# What does the citrate/malate response regulator of Variovorax want from a nanobody?

What are the two proteins? The target is the response regulator of citrate/malate metabolism from an unclassified Variovorax, possibly just one domain of it. The binder is a nanobody, a single antibody domain that reaches its target mainly through three loops, CDR1, CDR2 and CDR3. Residues are numbered straight along each chain as shown.

Target sequence: MPLITFVAEDSEIVLDALIQALERLVQARVIGTATTAADSIAWLVANAEEWDLAVIDLYLNQGTGLEILTAVAERLPWQRVAILAIDPADPVRETCLSLGANAVFDKSTQLESFIEFCGRAGKSASTL

Starting nanobody: EVQLLESGGGLVQAGDSLRLSCAASGRTVDTLAVGWFRQAPGKEREFVAAIQALSDSTYYADSVKGRFTISRDNAKNTVYLQMNSLKPEDTAIYYCAANFLNLDLRLFSENDYSYWGQGTQVTVSS

Where does the nanobody sit? It covers two stretches of target helix, one from Ile13 to Leu25 and one from Leu111 to Ile115, along with nearby loop residues such as Ile86, Asp87, Lys107 and Ser108. Much of this surface is greasy, with charges at its rim: Arg24, Glu112, Asp87 and Lys107. In the starting design, CDR3 lays Phe100, Leu101, Leu103 and Leu105 over the greasy part. Leu54 of CDR2 lies against Gln20, Ala21 and Arg24, while Arg27 and Asp30 of CDR1 form salt bridges with Glu112 and Arg24.

How are the outcomes known? Both the structures and the verdicts on binding come from computer prediction, judged at the interface; nothing here has been measured.

Each mutant below is compared with the working design, meaning the best one so far.

## 1. Leu54Phe with Asp112Ser

True or false: the Leu54Phe and Asp112Ser variant would outperform the starting design in binding the target?

True, it is predicted to outperform it. In CDR2, Phe54 keeps the old contacts with the target's Gln20, Ala21 and Arg24 and adds Leu25. Position 112, late in CDR3, has no steady contact before or after. There are small losses elsewhere: Leu101 leaves Ile115 and Leu103 leaves Ala17. The larger aromatic ring probably covers more of the helix, though the two changes were not separated. Both carry forward.

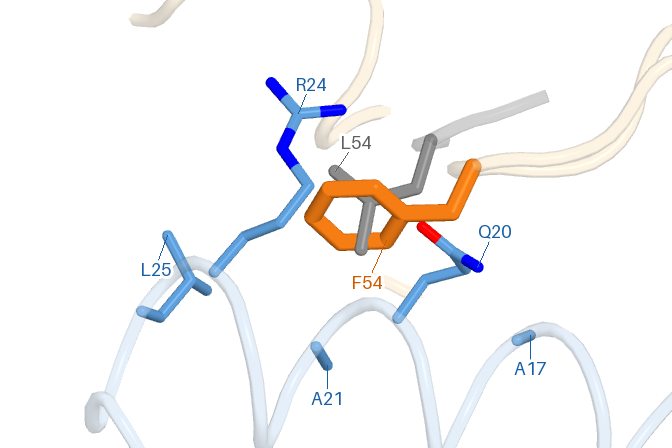
Leu54Phe in close-up, with the old side chain in gray, the new one in orange and the target's Ala17, Gln20, Ala21, Arg24 and Leu25 in blue. Here and below, any dashes link polar atoms that lie close in one sampled model; the description keeps to bonds found in a majority of the models.

## 2. Asp30Gly with Phe100Leu

Are Asp30Gly and Phe100Leu, made together in the working design, harmful or helpful?

Harmful, apparently, and by a wide margin in the prediction. In the working design, Asp30 of CDR1 has a salt bridge with the target's Arg24, and Phe100 of CDR3 rests on Leu25, Leu111, Glu112 and Ile115. The model cannot place the mutant reliably, so its new contacts can't be read. Glycine has no charge to offer Arg24, and leucine has no ring; either loss might matter. The working design stays as it was.

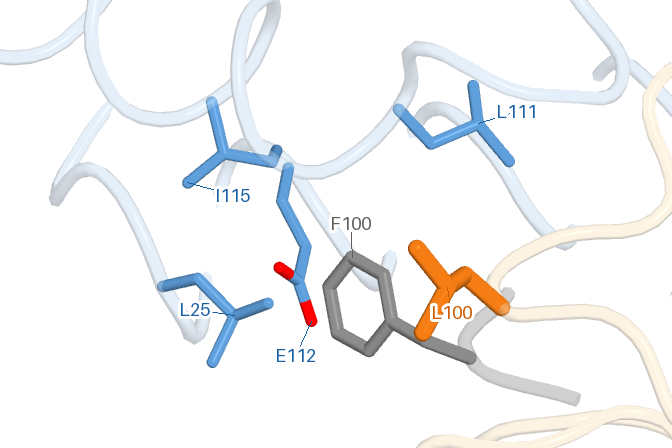
Phe100Leu in close-up, beside the target's Leu25, Leu111, Glu112 and Ile115.

## 3. Phe54His with Phe100Tyr

Do Phe54His and Phe100Tyr hurt or help the binder's binding to the target?

They hurt, and the predicted drop is large. Phe54 had been lying against Gln20, Ala21, Arg24 and Leu25, and Phe100 against Leu25, Leu111, Glu112 and Ile115. With both changed, the predicted position of the nanobody becomes uncertain. Both new side chains are more polar than phenylalanine, which may suit greasy neighbours less well, but the pair can't show which one does the damage. Neither change is kept.

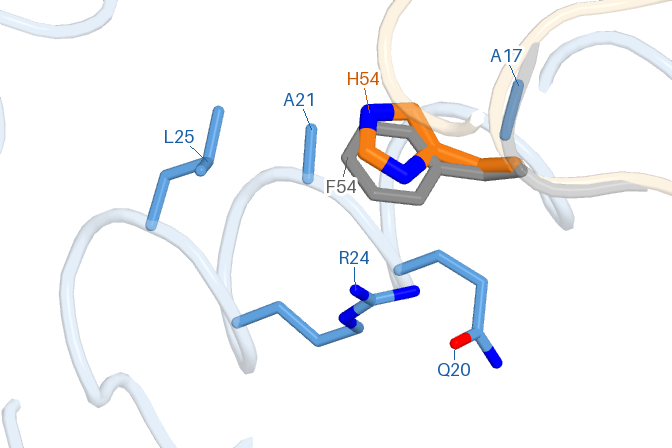
Phe54His in close-up, the variant laid onto the earlier design's pose, with the target's Ala17, Gln20, Ala21, Arg24 and Leu25.

## 4. Phe100Val

How does Phe100Val on its own compare with the working design: better binder, worse binder, or equivalent?

Worse binder, by a large predicted margin. This time nothing else changes, so the fall belongs to position 100. Phenylalanine there touches Leu25, Leu111, Glu112 and Ile115 of the target; with valine, the model loses its confidence in how the two proteins meet. Valine is greasy too, so the likely shortfall is its smaller size and missing ring. Phe100 remains.

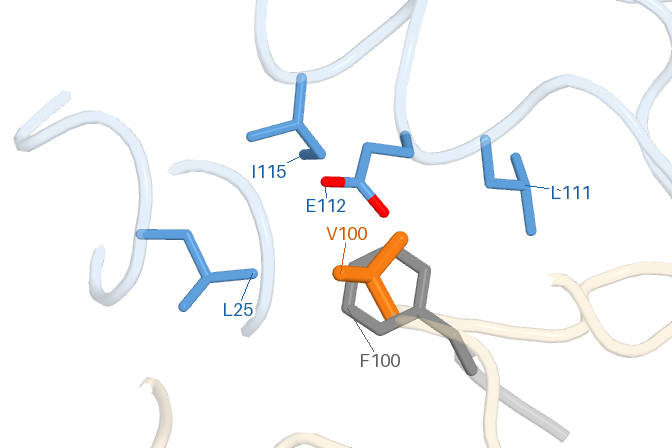
Phe100Val in close-up, beside the target's Leu25, Leu111, Glu112 and Ile115.

## 5. Leu101Met with Leu105Ile

Suppose someone swapped in Leu101Met and Leu105Ile. Would that be an upgrade for binding?

No, a steep downgrade in the prediction. Both positions are in CDR3. Leu101 lies on the target's Ala21 and Leu111, and Leu105 on Ile13 and Val14. All four side chains, old and new, are greasy, so lost greasiness is no explanation. A difference in shape might be, but the mutant has no dependable pose to check. The working design keeps both leucines.

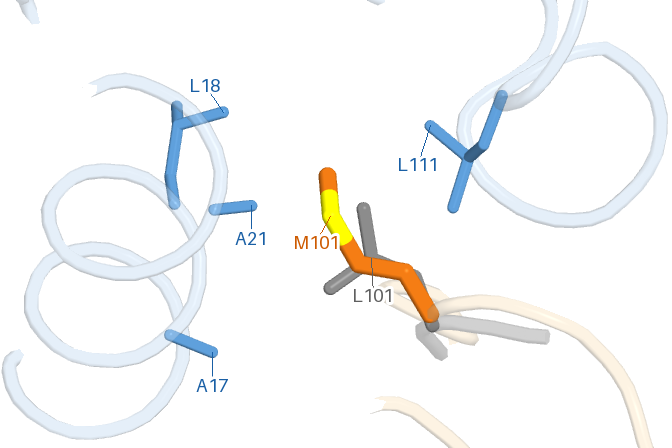
Leu101Met in close-up, beside the target's Ala17, Leu18, Ala21 and Leu111.

## 6. Thr31Ile with Leu32Tyr

True or false: the Thr31Ile and Leu32Tyr variant would outperform the working design?

False, it is expected to underperform badly. Yet these neighbours in CDR1 do little at the interface: Thr31 only grazes the target's Leu25, and Leu32 has no steady contact. The mutant's placement can't be trusted, and the earlier contacts don't explain so large a fall. Both changes are dropped.

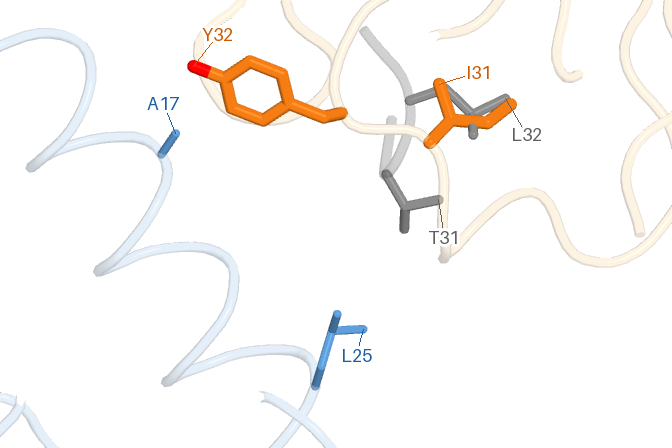
Thr31Ile and Leu32Tyr in close-up, the variant laid onto the earlier design's pose, with the target's Ala17 and Leu25.

## 7. Ala53Leu with Asp104Tyr

Is the pairing of Ala53Leu in CDR2 and Asp104Tyr in CDR3 harmful or helpful?

Harmful, apparently, with a large predicted loss. Ala53 has only a slight contact with the target's Ala17, while Asp104 rests against Ser108. Both replacements are much bulkier, and crowding is one possible reason for the result. With no trustworthy pose, that stays a guess, and the blame can't be divided. The working design is unchanged.

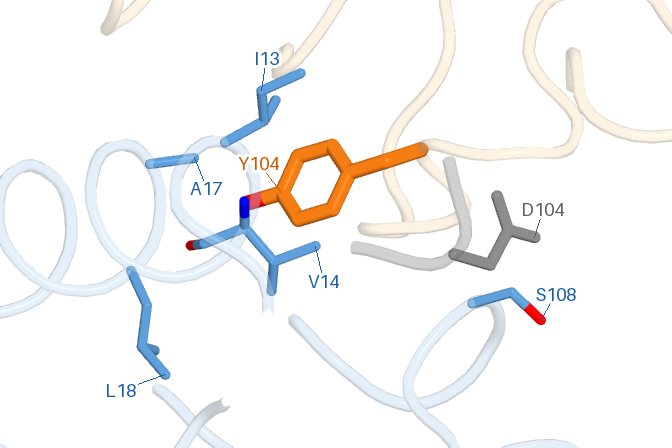
Asp104Tyr in close-up, the variant laid onto the earlier design's pose, with the target's Ile13, Val14, Ala17, Leu18 and Ser108.

## 8. Leu101Phe with Leu103Thr

Do Leu101Phe and Leu103Thr hurt or help binding?

They hurt, and severely by the model's reckoning. Leu101 had been covering Ala21 and Leu111, and Leu103 had been covering Val14, Lys107 and Leu111. The mutant adds a ring at one position and puts a smaller, more polar side chain at the other. The second is the easier to fault on a greasy surface, but the two were never split and the predicted pose is unclear. Both leucines stay.

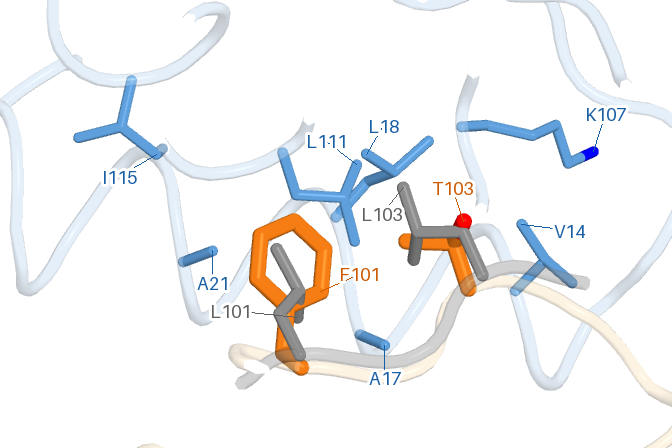
Leu101Phe and Leu103Thr in close-up, beside the target's Val14, Ala17, Leu18, Ala21, Lys107, Leu111 and Ile115.

## 9. Leu101Asn

How does Leu101Asn rate against the working design: better binder, worse binder, or equivalent?

Worse binder, again by a wide predicted margin. As the only change, it ties the loss to position 101. Leucine there meets Ala21 and Leu111, both greasy target residues. Asparagine is similar in size but polar, so it probably makes a poor partner for them, and the model no longer settles on an arrangement. Leu101 is kept.

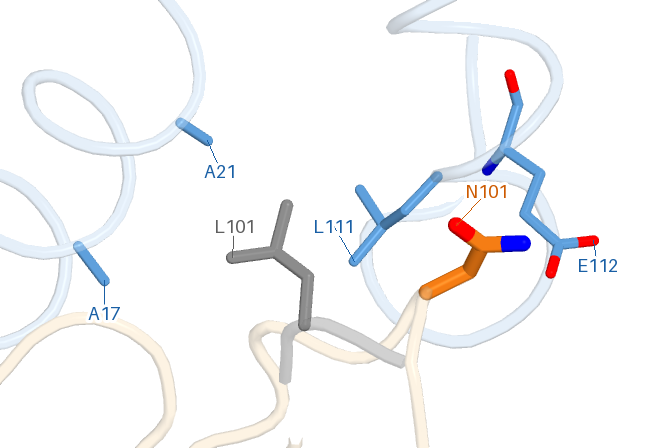
Leu101Asn in close-up, the variant laid onto the earlier design's pose, with the target's Ala17, Ala21, Leu111 and Glu112.

## 10. Leu103Tyr with Arg106Ser

Suppose someone swapped in Leu103Tyr and Arg106Ser, both in CDR3. Would that be an upgrade?

No, a large downgrade, as modelled. Leu103 touches Val14, Lys107 and Leu111, while Arg106 makes only passing contact with the target's Ile86. Tyrosine brings a ring but also a polar hydroxyl, and serine gives up arginine's length and charge. Which of these counts is unknown, since the changes came together and the pose is unreliable. Neither is adopted.

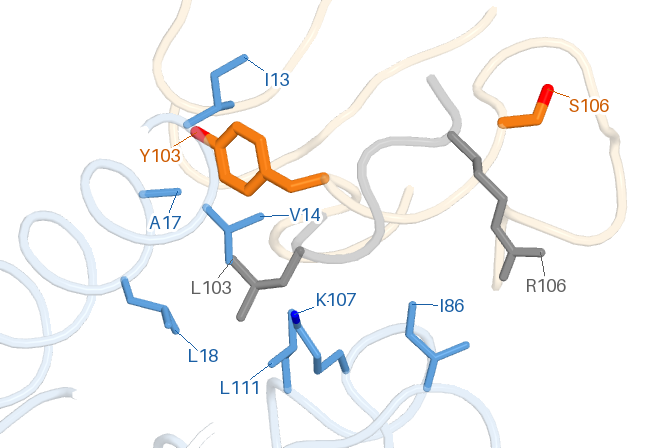
Leu103Tyr and Arg106Ser in close-up, beside the target's Ile13, Val14, Ala17, Leu18, Ile86, Lys107 and Leu111.

## 11. Thr31Asn with Leu103Gly

True or false: the Thr31Asn and Leu103Gly variant would outperform the working design?

False, it is predicted to fall far short. Thr31 has just a light touch on Leu25, but Leu103 is in fuller contact with Val14, Lys107 and Leu111. Glycine has no side chain to cover those residues, which makes it the likelier culprit, though this pair can't prove it. The computed pose is again too uncertain to read. The working design continues.

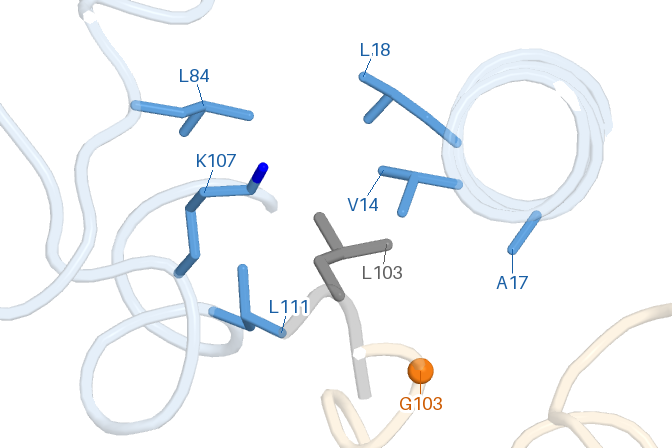
Leu103Gly in close-up, the variant laid onto the earlier design's pose, with the target's Val14, Ala17, Leu18, Leu84, Lys107 and Leu111.

## 12. Leu103Phe

Is Leu103Phe, made alone, harmful or helpful?

Helpful, apparently, and the predicted gain is large. Leu103 met Val14, Lys107 and Leu111; Phe103 keeps all three and adds Ala17, Leu18 and Phe114. Its backbone also hydrogen-bonds with Lys107, and neighbouring Leu101 regains Ile115. The one listed loss is Asp104's contact with Ser108. A larger, wholly greasy ring seems to suit this spot. Phe103 joins the working design.

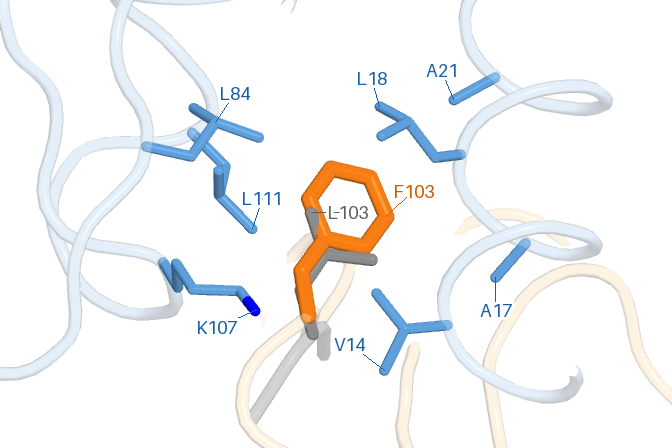
Leu103Phe in close-up, beside the target's Val14, Ala17, Leu18, Ala21, Leu84, Lys107 and Leu111.

## 13. Phe100Lys with Leu101Ile

Do Phe100Lys and Leu101Ile hurt or help the new working design?

They hurt, with a large predicted loss. Phe100 sits against Leu25, Leu111, Glu112 and Ile115, and Leu101 against Ala21, Leu111 and Ile115. Lysine could in principle attract Glu112, but it would bring a charge to a mostly greasy patch, a plausible reason for the drop. Isoleucine's share is unknown, and no firm pose emerges. Both changes are discarded.

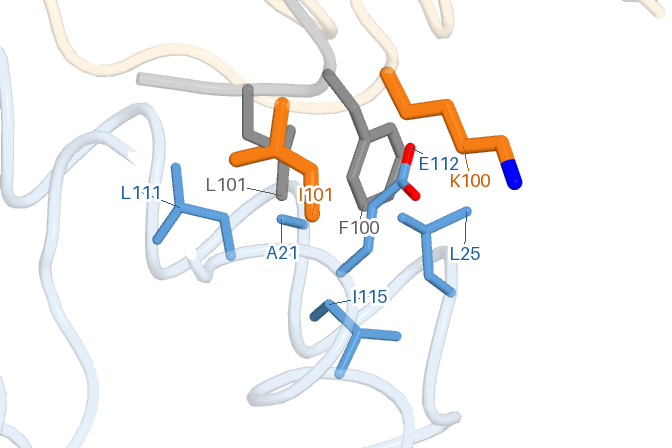
Phe100Lys and Leu101Ile in close-up, beside the target's Ala21, Leu25, Leu111, Glu112 and Ile115.

## 14. Thr31Val with Asp104Tyr

How do Thr31Val and Asp104Tyr rate together: better binder, worse binder, or equivalent?

Worse binder, and far worse in the prediction. Thr31 still only brushes Leu25, and Asp104 now lies against the target's Ile86. Tyrosine at 104 replaces a small charged side chain with a bulky ring, which may not fit there. It has now failed in two different pairs, but never been tried alone, and the model gives no clear pose. Asp104 and Thr31 stay.

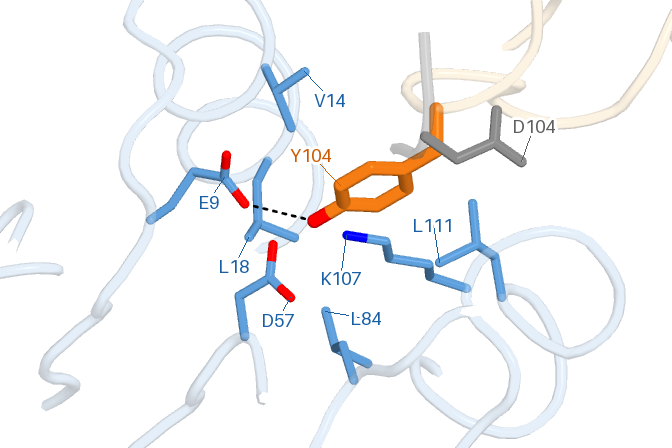
Asp104Tyr in close-up, beside the target's Glu9, Val14, Leu18, Asp57, Leu84, Lys107 and Leu111.

## 15. Gln52Leu with Ser57Thr

Suppose someone swapped in Gln52Leu and Ser57Thr, both in CDR2. Would that be an upgrade?

Yes, a predicted upgrade, though not as large as that from Leu103Phe. The contacts shift: position 52 gives up Ala17 for a faint touch on Ile13, while Thr57 settles more fully on Ile13 than Ser57 did. Threonine's extra methyl group may help there. Against that, the binder's Asp104 now sits near the target's Asp106, and like charges repel. The changes were not separated; both carry forward.

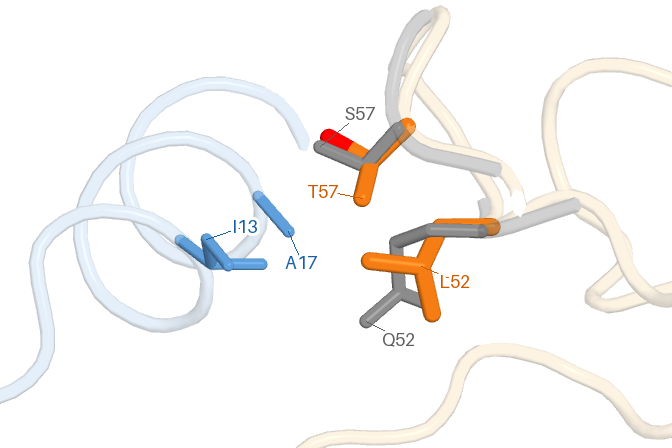
Gln52Leu and Ser57Thr in close-up, beside the target's Ile13 and Ala17.

## 16. Phe100Trp with Leu105Ala

True or false: the Phe100Trp and Leu105Ala variant would outperform the working design?

False, it is expected to do far worse. Here the contacts can be compared. Trp100 keeps Leu25, Glu112 and Ile115 but loses Leu111. Ala105 retains only a weak touch on Val14, where Leu105 had covered Ile13 and Val14. Phe103 trades Val14 for Ala21, and Arg106 loses its salt bridge with Asp87. Alanine's small size probably explains the thinner contact at 105, but the overall fall can't be pinned on either change. The working design stands.

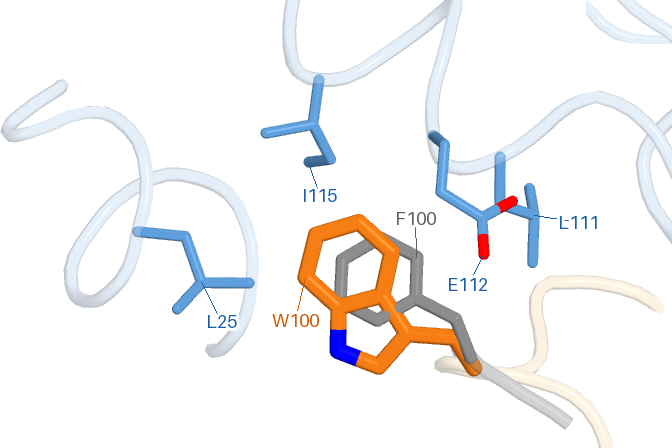
Phe100Trp in close-up, beside the target's Leu25, Leu111, Glu112 and Ile115.

## Which design comes out on top?

The best is the one reached with Gln52Leu and Ser57Thr, which also carries Leu54Phe, Asp112Ser and Leu103Phe. It is predicted to bind far better than the starting nanobody, with a confidently modelled interface.

Final nanobody: EVQLLESGGGLVQAGDSLRLSCAASGRTVDTLAVGWFRQAPGKEREFVAAILAFSDTTYYADSVKGRFTISRDNAKNTVYLQMNSLKPEDTAIYYCAANFLNFDLRLFSENSYSYWGQGTQVTVSS

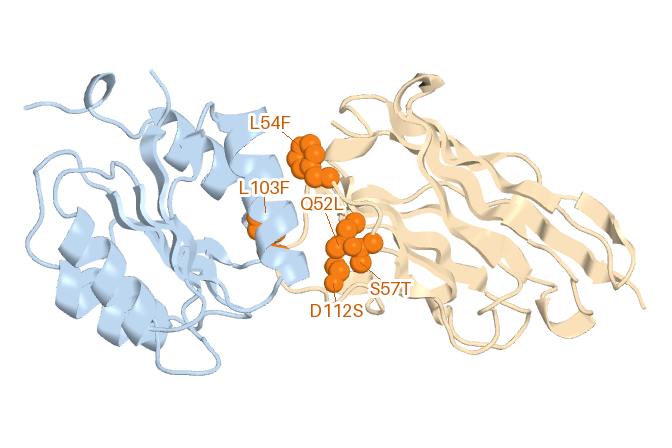
The whole final complex, with the target in pale blue, the binder in pale orange and the side chains that differ from the start as orange spheres.

## So what does this target want from a binder?

Which positions carry the interface? The predictions favor a greasy CDR3 laid across the two helices. Position 100 favors phenylalanine: valine alone fails, and leucine, tyrosine, lysine and tryptophan all fail in pairs. Position 101 favors leucine; asparagine alone fails, while methionine, phenylalanine and isoleucine fail only in company. Position 103 favors phenylalanine, the clearest single gain. Leucine looks best at 105, though both alternatives there were tested in pairs.

What helps around the edge? Phenylalanine at 54 and threonine at 57 appear in improved designs and make fuller contact, but each arrived with a partner. The final model also has Arg27 paired with Glu112, Asp30 with Arg24 and Arg106 with Asp87. Opposite charges make these sensible to keep, although none was tested alone.

What is best avoided? The predictions disfavor polar or undersized side chains against the greasy helices, and even similar greasy ones may not substitute freely. Tyrosine at 104 looks risky, yet the aspartate there sits near the target's Asp106, so that position remains an open question.